# Reading the interface of a minibinder for a PqqD family protein

The starting design was a 94-residue minibinder that laid a strand along the edge of a sheet in its target, a bacterial PqqD family protein. Structures and outcomes here were all computed rather than measured, so the predicted effects on binding may be mistaken.

Target sequence: MAKENIYRKKDEIVARKIADETILVPIRGKLADMQRIFSLNPVADFIWTQLEKETPVEKILSLMIDEFDVEEKKAEEDLLELIDDFLTENLIEKVA

Starting binder: KKLKYRFYKFMFIFNLKEILELFKNFDFQDFREQLKEFVKRIAKRNGIVYEEELVEERAEAIIEVLKDILEVYEKKGEDYEDVEFLREFFRKNQ

The predicted pose of the binder on its target:
Amino acid sequence: MAKENIYRKKDEIVARKIADETILVPIRGKLADMQRIFSLNPVADFIWTQLEKETPVEKILSLMIDEFDVEEKKAEEDLLELIDDFLTENLIEKVA
Amino acid sequence: KKLKYRFYKFMFIFNLKEILELFKNFDFQDFREQLKEFVKRIAKRNGIVYEEELVEERAEAIIEVLKDILEVYEKKGEDYEDVEFLREFFRKNQ
Repeated sequence: MAKENIYRKKDEIVARKIADETILVPIRGKLADMQRIFSLNPVADFIWTQLEKETPVEKILSLMIDEFDVEEKKAEEDLLELIDDFLTENLIEKVA
Repeated sequence: KKLKYRFYKFMFIFNLKEILELFKNFDFQDFREQLKEFVKRIAKRNGIVYEEELVEERAEAIIEVLKDILEVYEKKGEDYEDVEFLREFFRKNQ
């Protein structure tokens, strides 16, 4: 996964912040078909928020290092893992 | 200064079908208690234990998310039987 890649949020995802977490619900057909509801902790939510701005992955990493007490290598590994998870769950798409 | 770093990807994953079954089986008064038990089960499934206050907060958040979902369907002009059931459930319990 190239660090210069840009991703954006897919449409029709309900998001609501509760305390330090964010609940995400992708809207897909009737209610019974909405199989997966996600909860993001503060770090995951921070990353999710940056995707609204179509921020390149490498810049998101820089913002994570500025915001959190974390070593760069660890932050990068976690960021790329989460991006892969968001892609797998069809929550984001690559911007062509 | 810098925030403490704790990373885990998804805290818990659940499906709305399970929540819809609560609507079908319980009135609104019992529904809130069942929703809190649901939150505890999902948290445990993901290796998370919340204090009771946080369980209640999450249960209320799910109710608010369901209301947000209804607004999306209203704006889209789409109508499904289970969406209408949910809308009526909240109307009766206002």

The binder's strand paired with target I37 and S39, and its N-terminal loop reached across to target E67, F68 and D69. Its third helix covered a hydrophobic patch including target I23, V25 and I27, while its fourth met target L31.

Each variant was compared with its parent, the best design up to that point. Mutated positions always belong to the binder, and the residues they contact belong to the target.

## The strand and its flanks

The first variant changed M to N at position 11 and V to E at position 65. M11 had paired with the backbone of target S39 and touched E21 and N41, while V65 lay against R16, I23 and V25. Following these mutations, predicted binding was severely impaired. The complex could not be modelled reliably, so there were no new contacts to read. Burying a charge at 65 is a plausible cause, though N11 could share the blame.

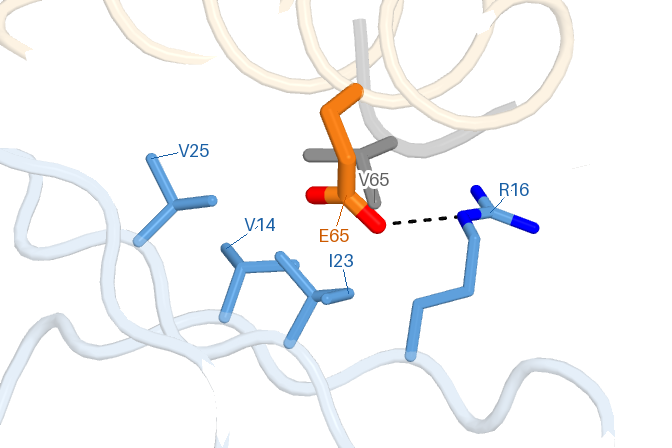
V to E at position 65 near target V14, R16, I23 and V25, with the old side chain gray, the new one orange and target residues blue. Dashes in these pictures mark polar contacts in a single prediction; the text counts only contacts that most of the models share.

Next came L to A at position 3, F to P at 14 and Y to F at 80. L3 had touched target E67 and F68, F14 had paired with I37, and Y80 had rested on G29 and K30. Swapped into the parent, the trio weakened modelled binding. A3 kept its backbone hydrogen bonds and F80 still met K30, but P14 lost the pairing with I37, which binder I13 took over. Proline has no amide hydrogen to donate, making it the natural suspect.

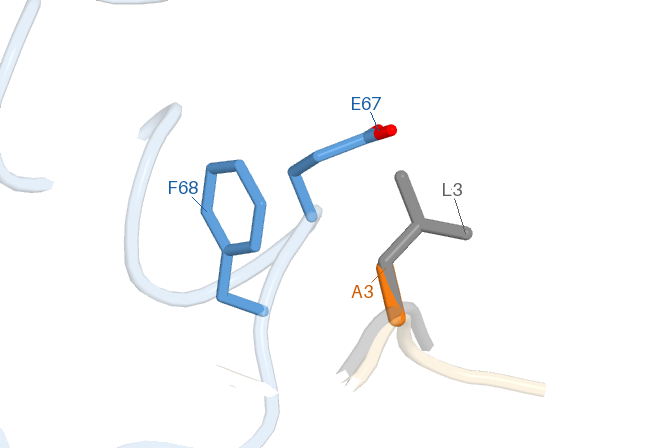
L to A at position 3, beside target E67 and F68.

Another variant changed I to V at position 13, which had leaned on target R36 and F38. Set against the parent, it was predicted to bind about equally. V13 retained only R36, suggesting that the reach to F38 mattered little.

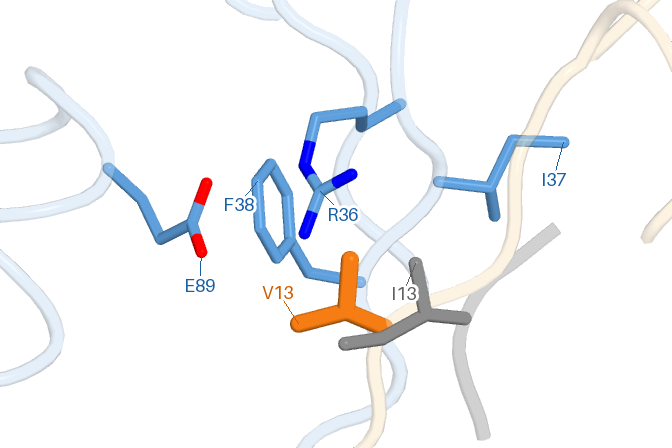
I to V at position 13, with target R36, I37, F38 and E89.

## The N-terminal loop and outlying contacts

At position 2, K became R. The lysine had hydrogen-bonded to the backbone of target I65 and lain along E67, F68 and D69. The prediction was essentially no change. R2 added hydrogen bonds to the F68 and V70 backbones, but binder F12 lost its pairing with S39, perhaps offsetting the gain.

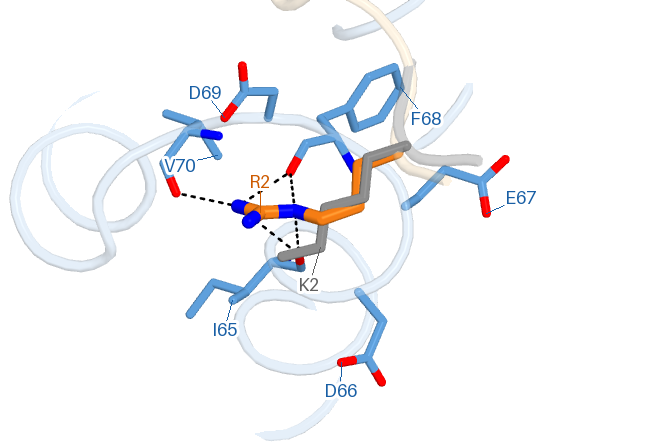
K to R at position 2, alongside target I65 through V70.

K to E at position 4 came with E to A at 57. K4 had only grazed target F68, and E57 had brushed I18 and A19. In the calculations, binding stayed about level. Both replacements remained at the fringe, which probably explains why the charge changes were tolerated.

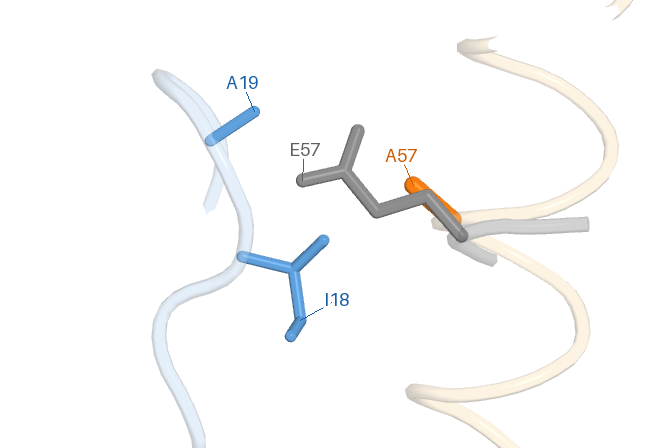
E to A at position 57, near target I18 and A19.

Then Y went to G at position 5, and N to D at 15. Y5 had touched target V43, F68, V70 and K74 and hydrogen-bonded to D78, while N15 had met Q35. The pair was predicted to leave complex formation largely unaffected. G5 made no lasting contact and D15 hardly reached Q35. Binder F7 picked up V70, so the loop may have compensated by rearranging.

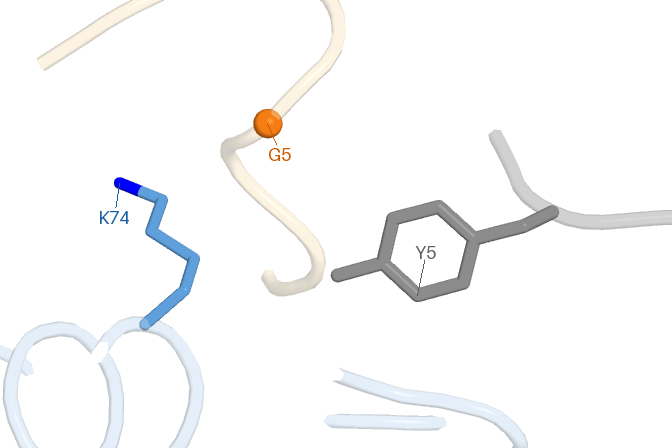
Y to G at position 5 near target K74, with the old binder overlaid on the new pose.

Y became V at both positions 8 and 80, where the rings had met target N41 and the G29–K30 loop, respectively. Afterwards, the modelled complex showed similar binding. V8 scarcely reached N41 and V80 drew clear of the target, suggesting that neither ring was essential.

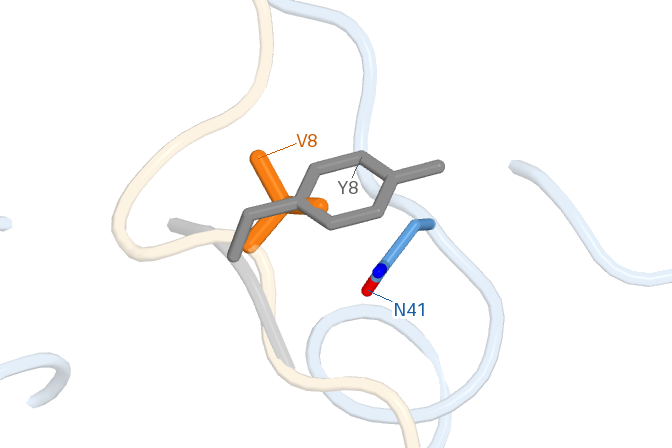
Y to V at position 8, next to target N41.

## The sheet edge and the third helix

F to L at position 12 altered a residue that had both paired with target S39 and rested against it. Introduced into the parent, this mutation boosted predicted binding. L12 kept the backbone pairing without the side-chain packing. Nearby, binder R6 gained a salt bridge to D20 and binder F7 left V43 and D78. The smaller side chain may have let the strand and loop settle differently. This variant became the parent.

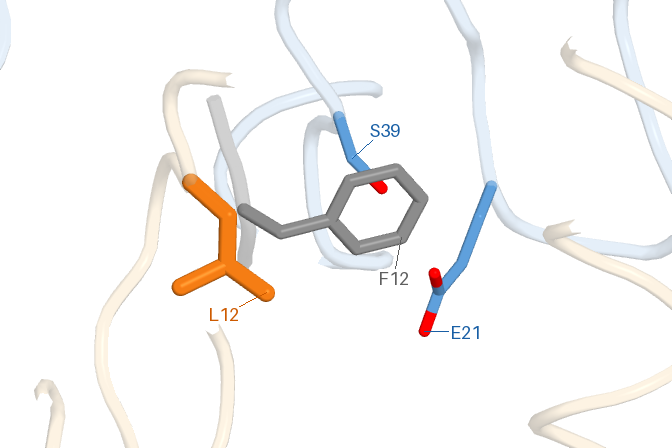
F to L at position 12, with target E21 and S39.

K to Y at position 76 replaced a lysine that had formed a salt bridge with target E12. Compared with the parent, this variant was a weaker binder in the prediction. Y76 found no stable partner, so the lost charge pair is the likely cost.

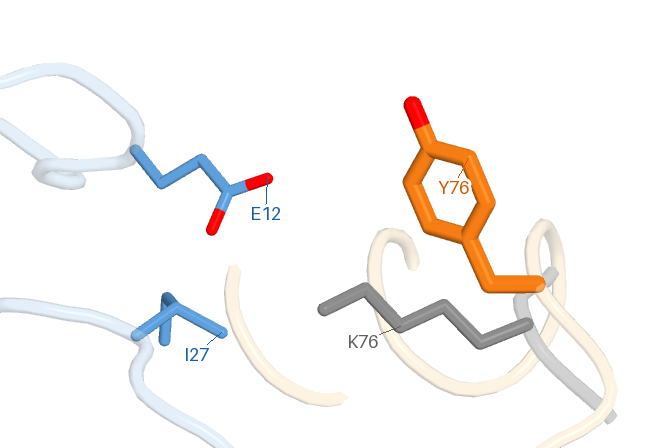
K to Y at position 76, near target E12 and I27.

The next variant combined Y to L at position 5, F to M at 14 and A to Q at 61. Y5 had spanned target V43, F68, V70, K74 and D78, F14 had paired with I37, and A61 had touched I18. The predicted verdict was reduced binding. L5 held only V70 and K74, M14 preserved the pairing, and Q61 added I23. Since glycine had been tolerated at 5, lost tyrosine contacts are an incomplete explanation. The polar glutamine may have suited its hydrophobic neighbors poorly.

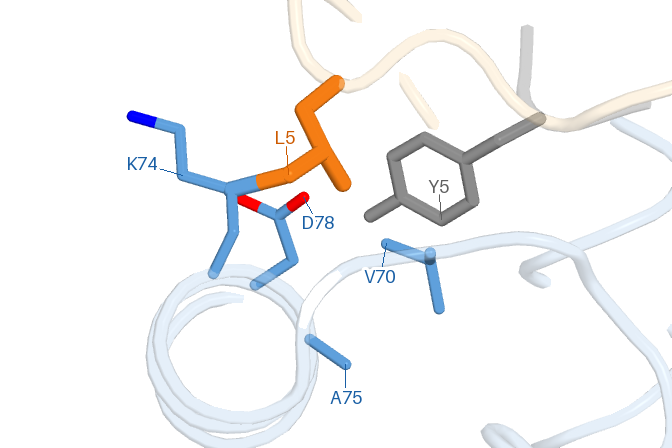
Y to L at position 5 with target V70, K74, A75 and D78, the old binder overlaid on the new pose.

F to Y at position 7 was paired with I to A at 69. F7 by now had no consistent contact, whereas I69 sat on target V25 and I27. The calculations indicated stronger binding. Y7 reached K74, and A69 only skimmed V14 and I27, but binder V65 gained V14 and A15 and binder L66 gained I37. Removing bulk may have let the helix seat more closely, though neither mutation was tested alone. Both were carried forward.

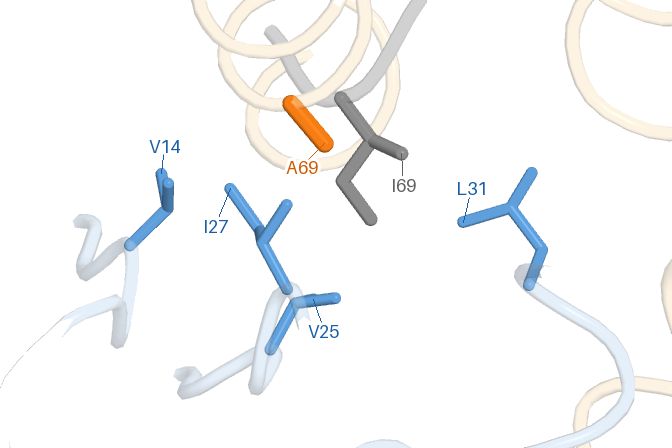
I to A at position 69, facing target V14, V25, I27 and L31.

## The aromatic contacts and their neighbors

K to N at position 2, F to R at 10 and Y to A at 73 arrived together. K2 had held the target's I65 backbone, and F10 now lay against N41, V43 and D78. Y73 had covered I27, G29 and L31, hydrogen-bonding to the G29 backbone. The combination was expected to disfavor complex formation. N2 kept just a backbone link to E67, R10 formed salt bridges with E81 and D85, and A73 lost contact. The new charge pairs apparently could not repay the lost packing.

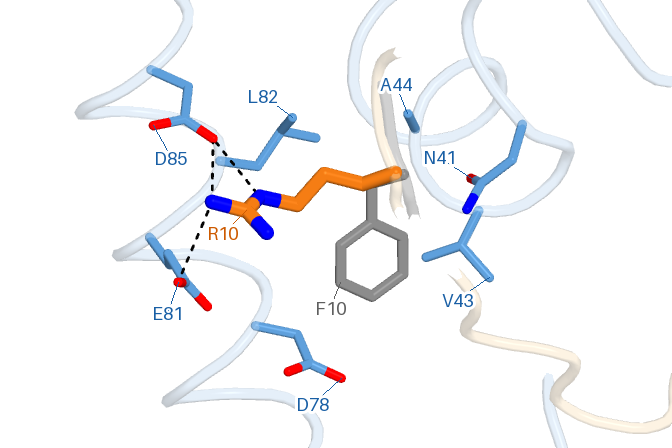
F to R at position 10, among target N41, V43, A44, D78, E81, L82 and D85.

Another variant changed F to H at position 10, L to F at 12 and R to I at 58. F10 had occupied the site by target V43, L12 had paired with S39, and R58 had formed a salt bridge with E21. With these mutations, computed binding declined. H10 added hydrogen bonds to N41 and D78, F12 stayed paired, and I58 touched E21 without complementing its charge. Any of the three could have contributed.

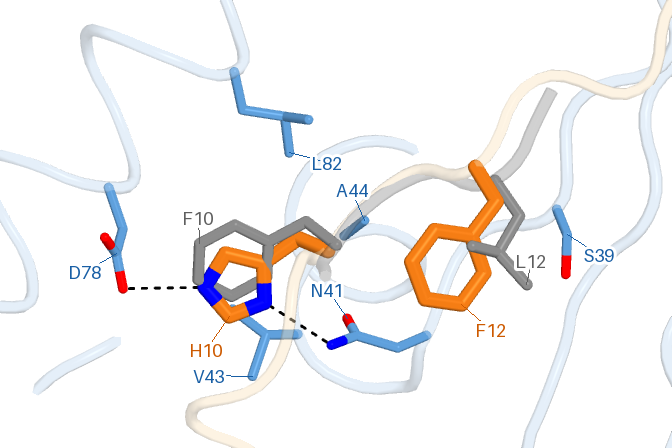
F to H at position 10 and L to F at 12, with target S39, N41, V43, A44, D78 and L82.

E to F at position 64 came with A to E at 69. E64 had rested on target R16, and A69 had lightly touched V14 and I27. Placed in the parent, the pair sharply impaired predicted binding. F64 stayed on R16, while E69 pressed into V25, I27 and L31, and binder V65 lost V14 and A15. A carboxylate on that greasy patch is the likelier culprit, because shedding its water is costly.

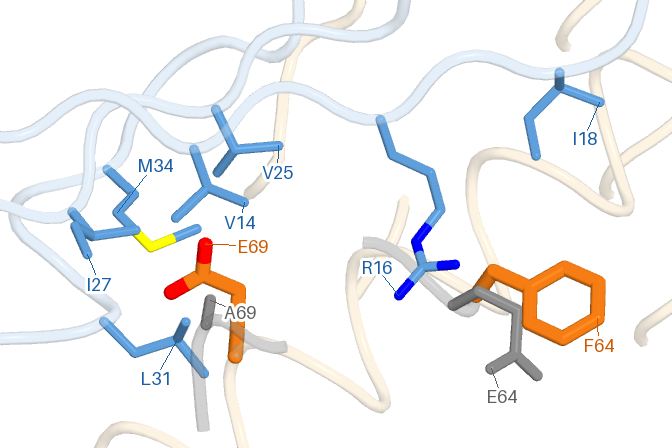
A to E at position 69 and E to F at 64, with target V14, R16, I18, V25, I27, L31 and M34.

L to F at position 12 was then tried alone, at the residue paired with target S39. Against the parent, it was modelled as a weaker binder. F12 lost that pairing and only brushed I37 and F38. Phenylalanine had managed to pair in other variants, so it seems a less comfortable fit than leucine without being excluded.

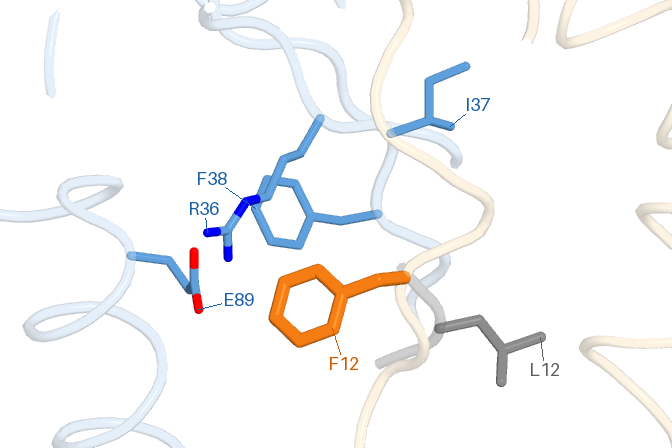
L to F at position 12 with target R36, I37, F38 and E89, the old binder overlaid on the new pose.

## The rim of the interface

E to G at position 64 accompanied D to E at 82. E64 had touched target R16, and D82 had hydrogen-bonded to the backbones of L31 and A32. The predicted result was little change. G64 barely reached R16, and E82 still touched L31 and A32 but without the hydrogen bonds. Neither original side chain appeared indispensable.

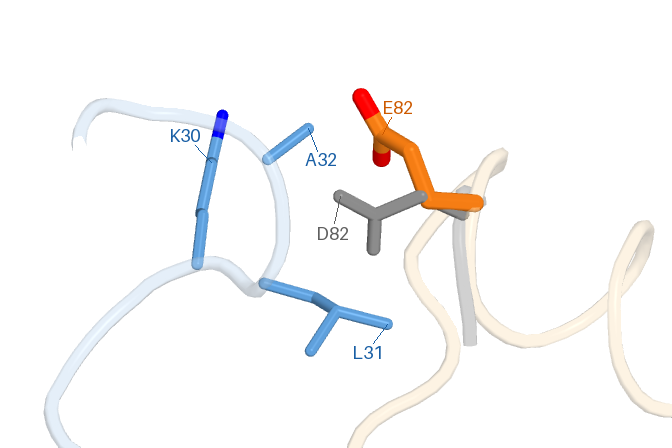
D to E at position 82, beside target K30, L31 and A32.

L to R at position 3 joined Y to V at 5 and E to A at 64. L3 had lain on target E67 and F68, Y5 had touched V43, F68, V70 and D78, and E64 had met R16. Together they were predicted to strengthen binding. R3 kept its backbone bonds to E67 and D69 and added salt bridges to D20 and E67. V5 retained V43 and F68, and A64 stayed on R16. A positive charge plausibly suited this acidic rim, but the credit cannot be divided. All three were kept.

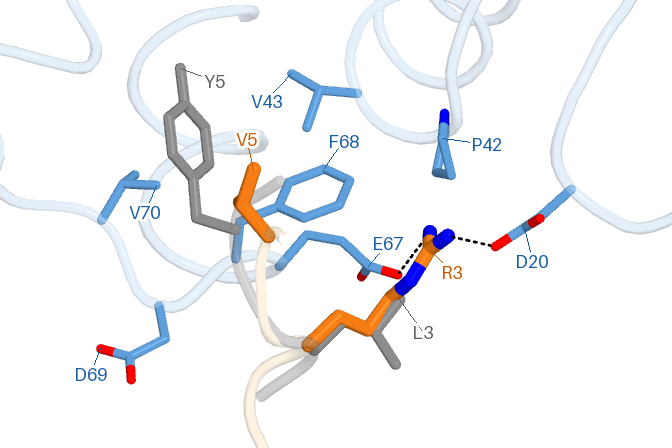
Y to V at position 5 and L to R at 3, with target D20, P42, V43 and E67 through V70.

## The complete interface

That last variant was the best overall, predicted to bind far better than the start, with a confidently modelled interface. It carried R3, V5, Y7, L12, A64 and A69.

Final binder: KKRKVRYYKFMLIFNLKEILELFKNFDFQDFREQLKEFVKRIAKRNGIVYEEELVEERAEAIIAVLKDALEVYEKKGEDYEDVEFLREFFRKNQ

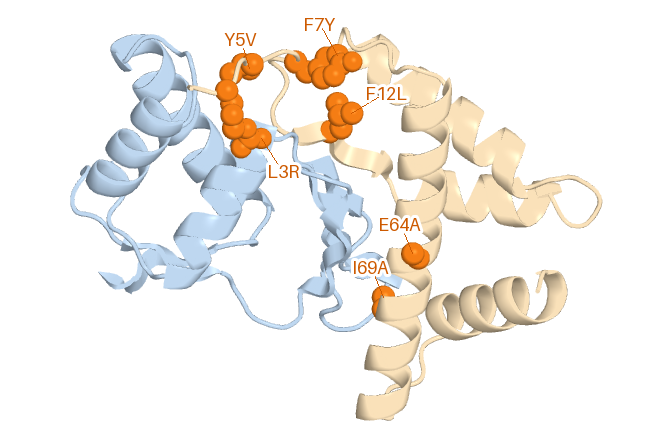
The final complex, with the target pale blue, the binder pale orange and side chains that differ from the start as orange spheres.

The predictions favor a binder whose backbone pairs with target N41, S39 and I37 through positions 10, 12 and 14. Leucine is preferred to phenylalanine at 12, the clearest single-mutation lesson, and proline at 14 looks risky.

They also favor compact, nonpolar side chains at binder positions 61, 65 and 69, facing the target's hydrophobic patch. Both variants that put glutamate at 65 or 69 fared very badly in the models, although each carried a second mutation. Binder F10 near target V43 and L82, and binder Y73 over target I27 and L31, look worth keeping on similarly shared evidence.

Around the rim, the predictions favor positive charges facing the target's acids: K76 at E12 most clearly, and probably R58 at E21 and R3 at D20 and E67. Binder positions 4, 8, 57, 64 and 80 appear more forgiving.